# Reading a nanobody interface with a bacterial DUF3168 protein

The target, a bacterial DUF3168 domain-containing protein: MIDVTLNIANQLAEIVPDAIIYREQQEQSFEEPSFYIYEIQSNSKDELMDYQMRSHLYCVVWFPDSSLDDPGVKEQCENMRQKLLDEFSFIDGLQVKVLNKEAKINENTLNLTFKIRYRVTKPQENNQLKELQTNGGLKNG

The starting nanobody, our initial lead: QLQLVESGGGLVQAGGSMRLSCAASRNVDLYLMGWHRQAPGKQRELVAKILMGLTFYADSVKGRFTISRDNTKNTVYLQMNSLKVEDTAVYYCAASSPFEGPQYWGQGTQVTVSS

The predicted pose of the binder on its target:
């Protein structure tokens, strides 16, 4: 199983060291500044030769530090927008490009939507079960 | 078009409680929802915001106000406890989406806190 959200988070952490990153939908207070990552939608499309194209539409929200006034929240969002447009271009853990980046600043937060796409091979489920049992030896002994 | 309708405002004595509601005309699960307020002669200020389950509060209301949402009813709430005279304002609901579209505002509801 591919954890796409974790791979996105790891890439953001490379760009913004020490970033606080949330992904859970549990009610909680959050710290600023921080990222919040959520998937908007995903789909799969079967292709020839037992490949499957998977596509994910994501949103990354960045909350500026609202306790600061130099730079203020609007400027913080503008700076982060430029940084992500310049640097958030490839997800190393998935080896895929970040596609269709669109940035919007609303309510003094930065919203970045983007798509990723990758292919998987479907027909190795029996081999994948053998690898999981071997790699997860704790359950088997 | 997204429509937001606030309700629940009125007159309350200092130290009291009040719950505001903001009903959205369609699904707002992925929206950043917020409550703002504007006192007479002052600029509109953020009170609280919620995205999914994450909440943020202005320092002036931390510990007294709670924002929450019920996505099955497309409704956002603001529970206001330990109300102070300085909380008197028109309270507005706001919604923002990561997609194309404007930021949406409700008509506002008056909250008046008497001493």
């Amino acid at each position: 199983m591919i954890d796409v959200t974790l791979n996105i988070a790891n890439q953001l952490a490379e760009i913004v060291p020490d970033a606080i990153i949330y992904r859970e939908q549990q009610e909680q207070s959050f710290e600023e500044p921080s990222f919040y990552i959520y998937e908007i939608q995903s789909n799969s499309k079967d292709e020839l030769m037992d490949y499957q194209m998977r596509s994910h539409l994501y949103c990354v929200v960045w909350f500026p530090d609202s306790s600061l006034d130099d730079p203020g929240v609007k400027e913080q969002c503008e700076n982060m927008r430029q940084k992500l447009l310049d640097e958030f271009s490839f997800i190393d853990g998935l080896q895929v490009k970040v596609l269709n980046k669109e940035a919007k600043i609303n309510e003094n937060t930065l919203n970045l939507t983007f798509k990723i796409r990758y292919r998987v091979t479907k027909p190795q489920e029996n081999n994948q079960l053998k690898e999981l049992q071997t790699n997860g030896g704790l359950k088997n002994g | 078009q997204l429509q937001l309708v606030e309700s629940g405002g009125g007159l309350v004595q200092a130290g009291g409680s009040m719950r505001l509601s903001c009903a959205a005309s369609r699904n707002v699960d992925l929206y950043l929802m917020g409550w703002h307020r504007q006192a007479p002669g002052k600029q509109r200020e953020l009170v609280a915001k919620i995205l999914m389950g994450l909440t943020f509060y202005a320092d002036s209301v931390k510990g007294r106000f709670t924002i929450s949402r019920d996505n099955t009813k497309n409704t956002v709430y603001l529970q206001m406890n330990s109300l102070k005279v300085e909380d008197t304002a028109v309270y507005y609901c706001a919604a923002s989406s990561p997609f194309e579209g404007p930021q949406y505002w409700g008509q506002g509801t008056q909250v008046t806190v008497s001493s």

Residues are numbered sequentially along each chain, not by an antibody scheme. All structures and binding effects here are computed, and experiments might show otherwise.

The site consists mostly of strands and loops. The binder's CDR2 covers target aromatics Y22, F30, Y36 and F63 and pairs with the backbone of target Q28. CDR1 touches target Y38, E107 and T109, while CDR3 lies against target I40, K104 and N106.

## 1. S97Y

In CDR3, the backbone of S97 hydrogen-bonds to target K104. What does S97Y do to target engagement?

Predicted engagement is far weaker. The mutant has no reliable bound structure to inspect, but tyrosine may be too large here.

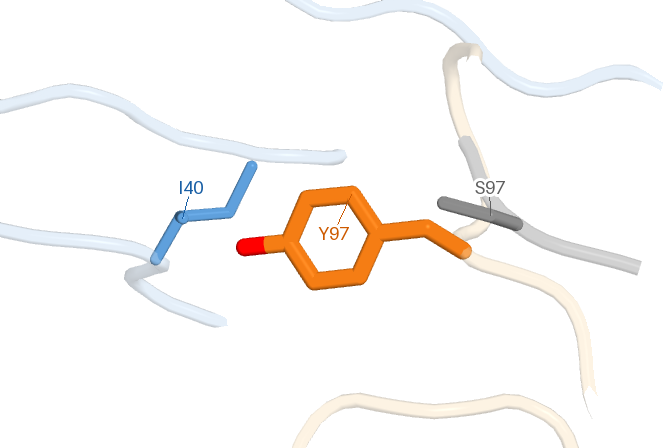
S97Y beside target I40, with the old side chain gray, the new one orange and the target blue. In every panel, a dashed line is a polar contact in that particular model; only those that persist from model to model count as bonds in the text.

## 2. L54T

CDR2's L54 nestles among target Y22, Q28, F30 and Y36. Would L54T make a stronger or weaker binder?

Much weaker, by prediction, with no convincing placement on the target. Threonine is shorter and more polar, so it probably fills this aromatic pocket poorly.

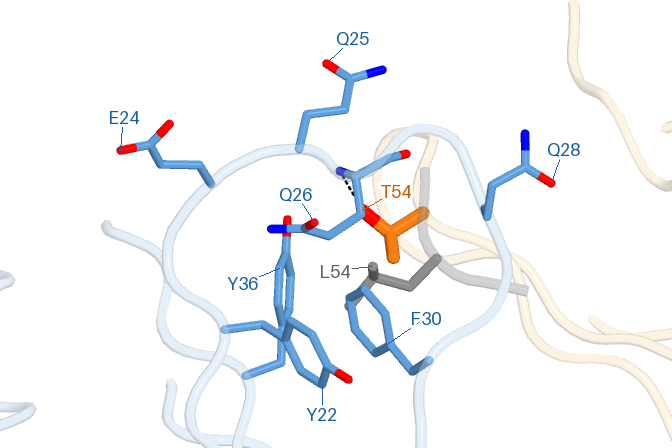
L54T among target Y22, Q28, F30 and Y36.

## 3. M52Q

M52, also in CDR2, rests against target Q25, Y36 and Y38. What happens to binding with M52Q?

Modelled binding stays put, and so does the current lead. Glutamine touches both tyrosines and hydrogen-bonds to Y36, perhaps offsetting the lost Q25 contact.

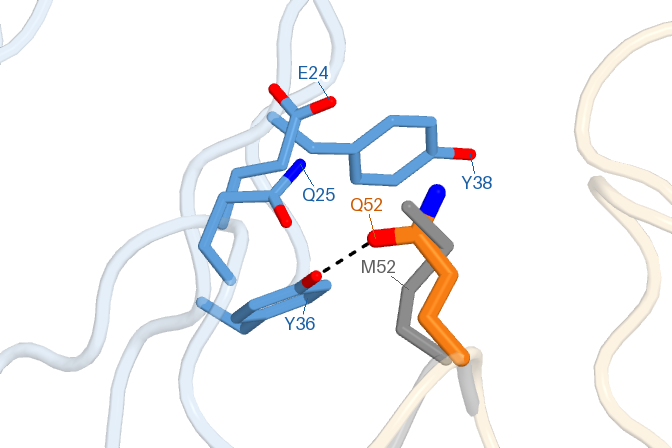
M52Q with target E24, Q25, Y36 and Y38.

## 4. M52R

Consider M52R, replacing the same methionine beside target Q25, Y36 and Y38. Does it raise, lower or preserve binding?

It roughly preserves predicted binding and is not kept. Arginine still lies on both tyrosines. Binder L32 gains contact with target F63 while binder Q103 lets go of target E107, changes that may cancel.

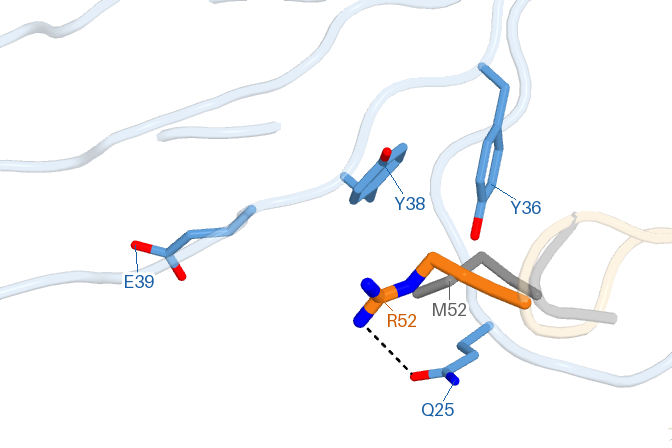
M52R with target Q25, Y36, Y38 and E39.

## 5. T55I

CDR2's T55 hydrogen-bonds to the backbone of target Q28 through both its backbone and its side chain. How does T55I affect engagement?

Expected engagement falls sharply, and no dependable complex emerges. Isoleucine has no hydroxyl, which may unsettle the pairing with this target loop.

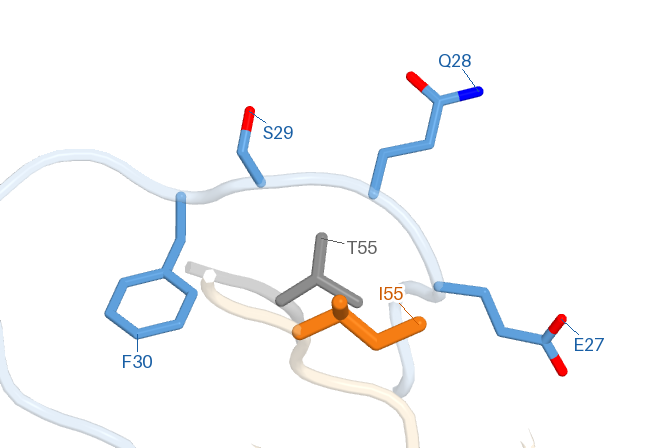
T55I alongside target E27, Q28, S29 and F30.

## 6. G53Y

Binder G53 also pairs with target Q28, backbone to backbone. Would you call G53Y stronger or weaker?

Neither: predicted binding is comparable, and glycine stays. Tyrosine keeps the backbone bond and adds contacts with target Q25, Q26 and E27. There seems to be room for a ring, but little reward from this polar loop.

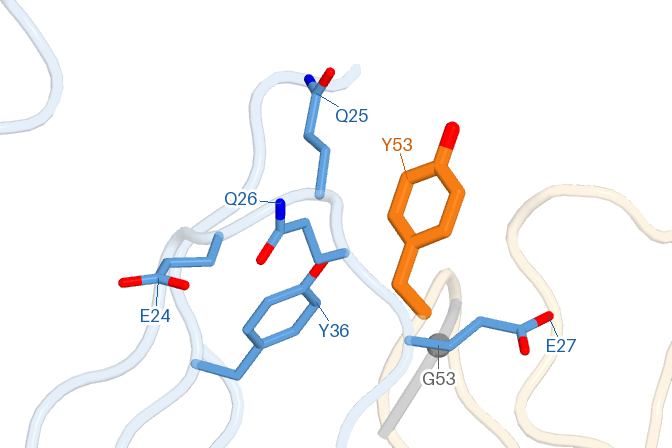
G53Y near target Q25, Q26 and E27.

## 7. P102T

P102 in CDR3 makes no lasting contact with the target. If P102T is introduced, what happens to binding?

Predicted binding increases, and this mutant becomes the current lead. The backbone of T102 hydrogen-bonds to target N106, though binder S97 loses its bond to target K104. Replacing proline frees a backbone NH and relaxes the loop, either of which could help.

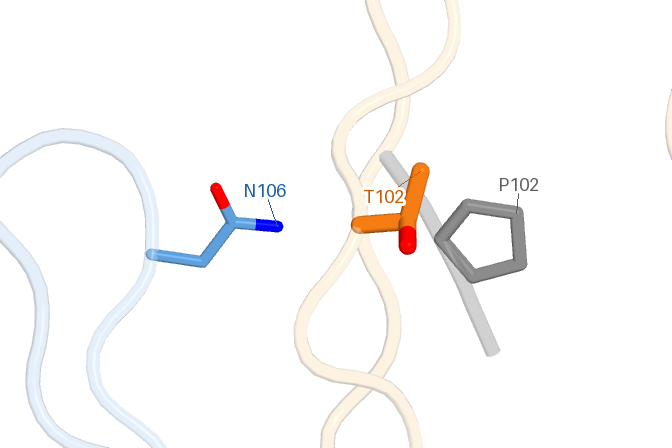
P102T next to target N106.

## 8. Q103E

In the current lead, CDR3's Q103 leans on target E107. Does Q103E raise, lower or preserve binding?

It lowers computed binding. The new glutamate hydrogen-bonds to the backbone of E107 but brings two negative charges close together, and repulsion probably outweighs the bond.

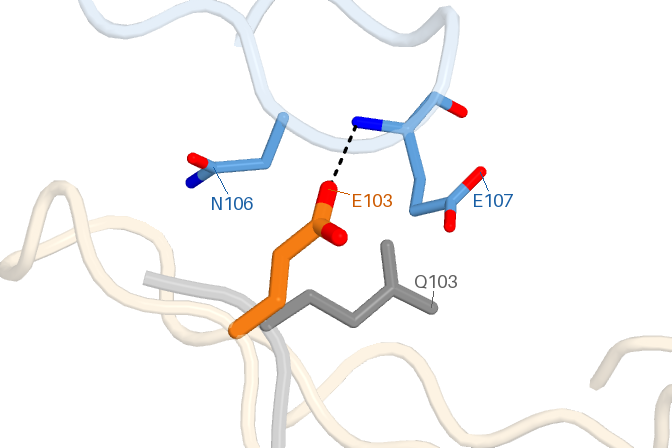
Q103E with target N106 and E107.

## 9. M52Y

Binder M52 now touches target Y36 and Y38. What do you predict for engagement after M52Y?

Modelled engagement is weaker. Tyrosine touches the same two residues, so the contacts do not explain the loss. A rigid ring may fit less well than a flexible chain.

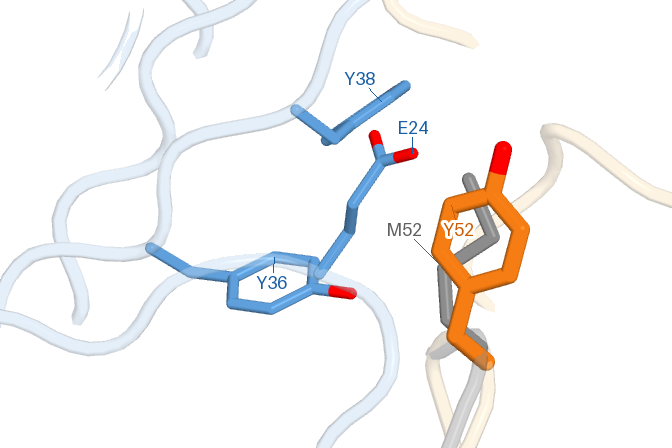
M52Y with target E24, Y36 and Y38.

## 10. M52K

M52K puts lysine in place of that methionine on target Y36 and Y38. Is the result stronger or weaker?

Stronger, by prediction, making M52K/P102T the current lead. Lysine keeps both tyrosine contacts and adds a salt bridge to target E24. Arginine shows neither bridge nor gain in the starting background, so placement of the charge probably matters.

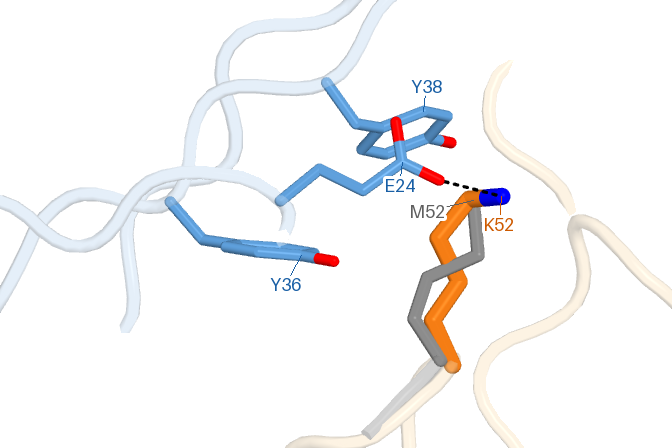
M52K with target E24, Y36 and Y38.

## 11. L32E

CDR1's L32 sits against target F63 and T109. What becomes of binding with L32E?

Predicted binding drops steeply. Glutamate only grazes target F63, N106 and T109. Although binder L51 gains contact with target Y38, binder K49 loses its salt bridge to target E32, and binder E100 and T102 lose backbone bonds to target N106. A charge at this nonpolar contact seems to disturb the wider interface.

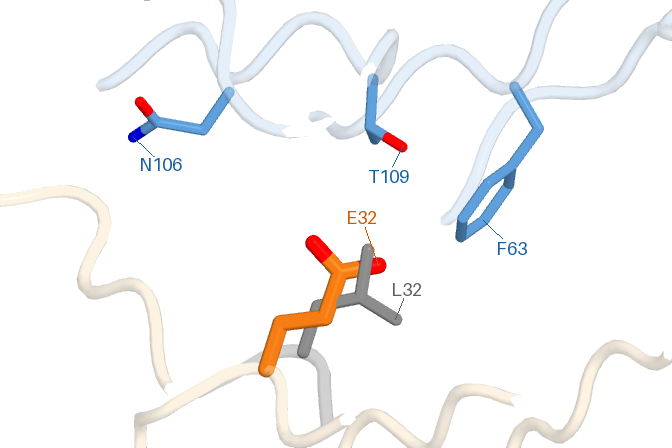
L32E with target F63, N106 and T109.

## 12. G101E

Consider G101E, at a CDR3 glycine that only brushes target K104, I105 and N106. Does binding rise, fall or hold?

Computed binding rises, and G101E joins the current lead. Glutamate forms a salt bridge with R81 on a target helix, lies against K104 and hydrogen-bonds to the backbone of I105. An acid likely suits this basic patch.

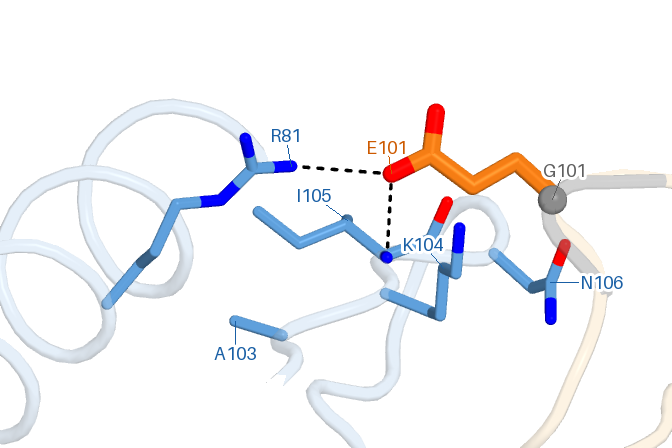
G101E with target R81, K104, I105 and N106.

## 13. K52W

Binder K52 spans target Y36 and Y38 and pairs with target E24. What is the consequence of K52W for engagement?

Far weaker engagement is predicted. Tryptophan retains the tyrosine contacts but gives up the salt bridge. As with M52Y, a bulky ring may also be awkward here.

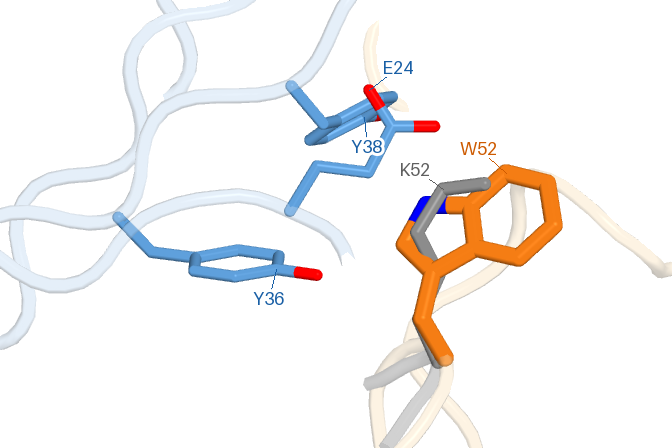
K52W with target E24, Y36 and Y38.

## 14. E101R

Binder E101 engages target R81, K104 and I105. Would E101R give a stronger or weaker binder?

A much weaker one is expected. Arginine merely skims target K104 and N106. The salt bridge and I105 bond vanish, as does binder T102's bond to N106. The basic patch probably repels the reversed charge.

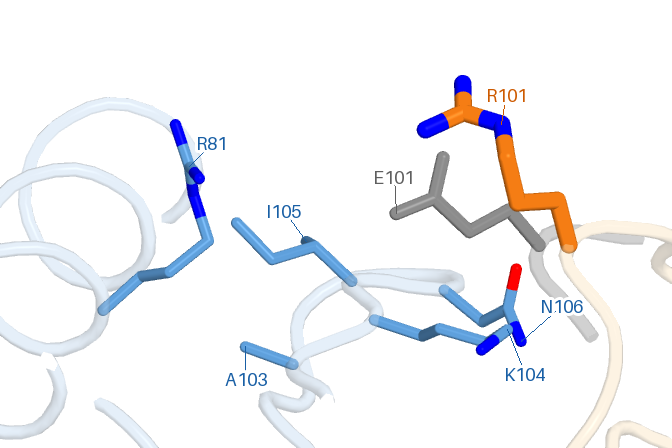
E101R with target R81, K104, I105 and N106.

## 15. E100D

The backbone of CDR3's E100 hydrogen-bonds to target N106. Suppose E100D shortens its side chain: what happens to binding?

Predicted binding holds about steady, and the substitution is not kept. Aspartate makes only glancing contact with target K104 and N106. The contacts leave unexplained why losing the bond costs so little.

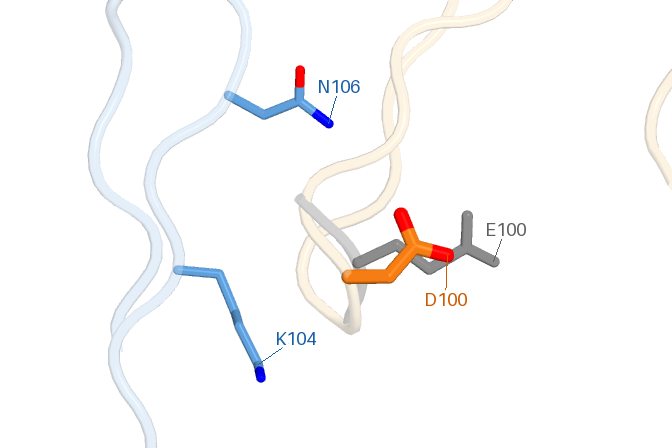
E100D near target K104 and N106.

## 16. L51I

CDR2's L51 contacts target Y36 and V61. Does L51I raise, lower or preserve binding?

It roughly preserves modelled binding, so the current lead stands. Isoleucine keeps Y36 and trades V61 for target Y38, apparently an even exchange.

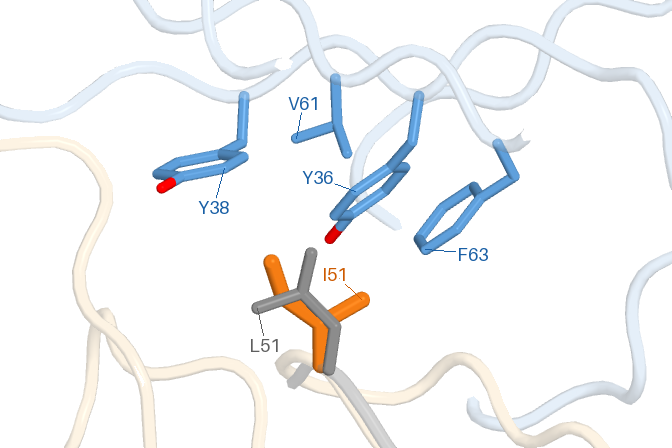
L51I with target Y36, Y38, V61 and F63.

## What this target wants

The best design in the series carries M52K/G101E/P102T and is predicted to bind far better than the start.

Its sequence: QLQLVESGGGLVQAGGSMRLSCAASRNVDLYLMGWHRQAPGKQRELVAKILKGLTFYADSVKGRFTISRDNTKNTVYLQMNSLKVEDTAVYYCAASSPFEETQYWGQGTQVTVSS

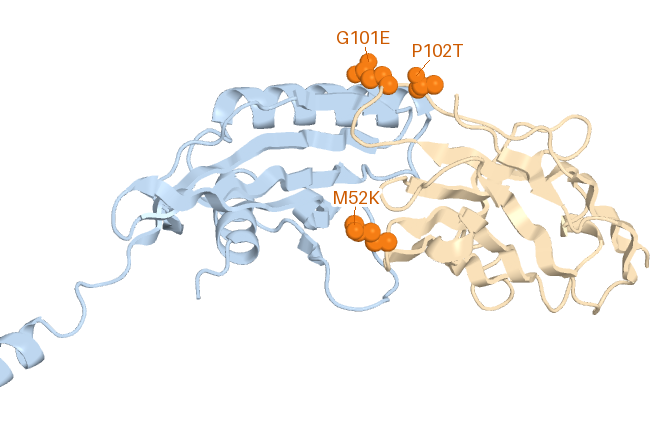
The whole final complex, with the target pale blue, the binder pale orange and the M52K/G101E/P102T side chains as orange spheres.

In the binder's CDR2, the predictions favor hydrophobic side chains on the target's aromatic surface: leucine at 54, and leucine or isoleucine at 51. They favor threonine at 55, where the backbone pairs with target Q28 and F30, and lysine at 52 to cross target Y36 and Y38 and reach E24. Binder K49, F56 and F99 also contribute contacts, though no mutant tests them.

In CDR3, the predictions favor glutamate at 101, facing target R81, and threonine over proline at 102, within a stretch of backbone that bonds to target N106.

They disfavor aromatic rings at binder position 52, tyrosine at 97, threonine at 54 and isoleucine at 55. They also argue against misplaced charge: glutamate at 32 against target F63, glutamate at 103 beside target E107, and arginine at 101 near target R81 and K104.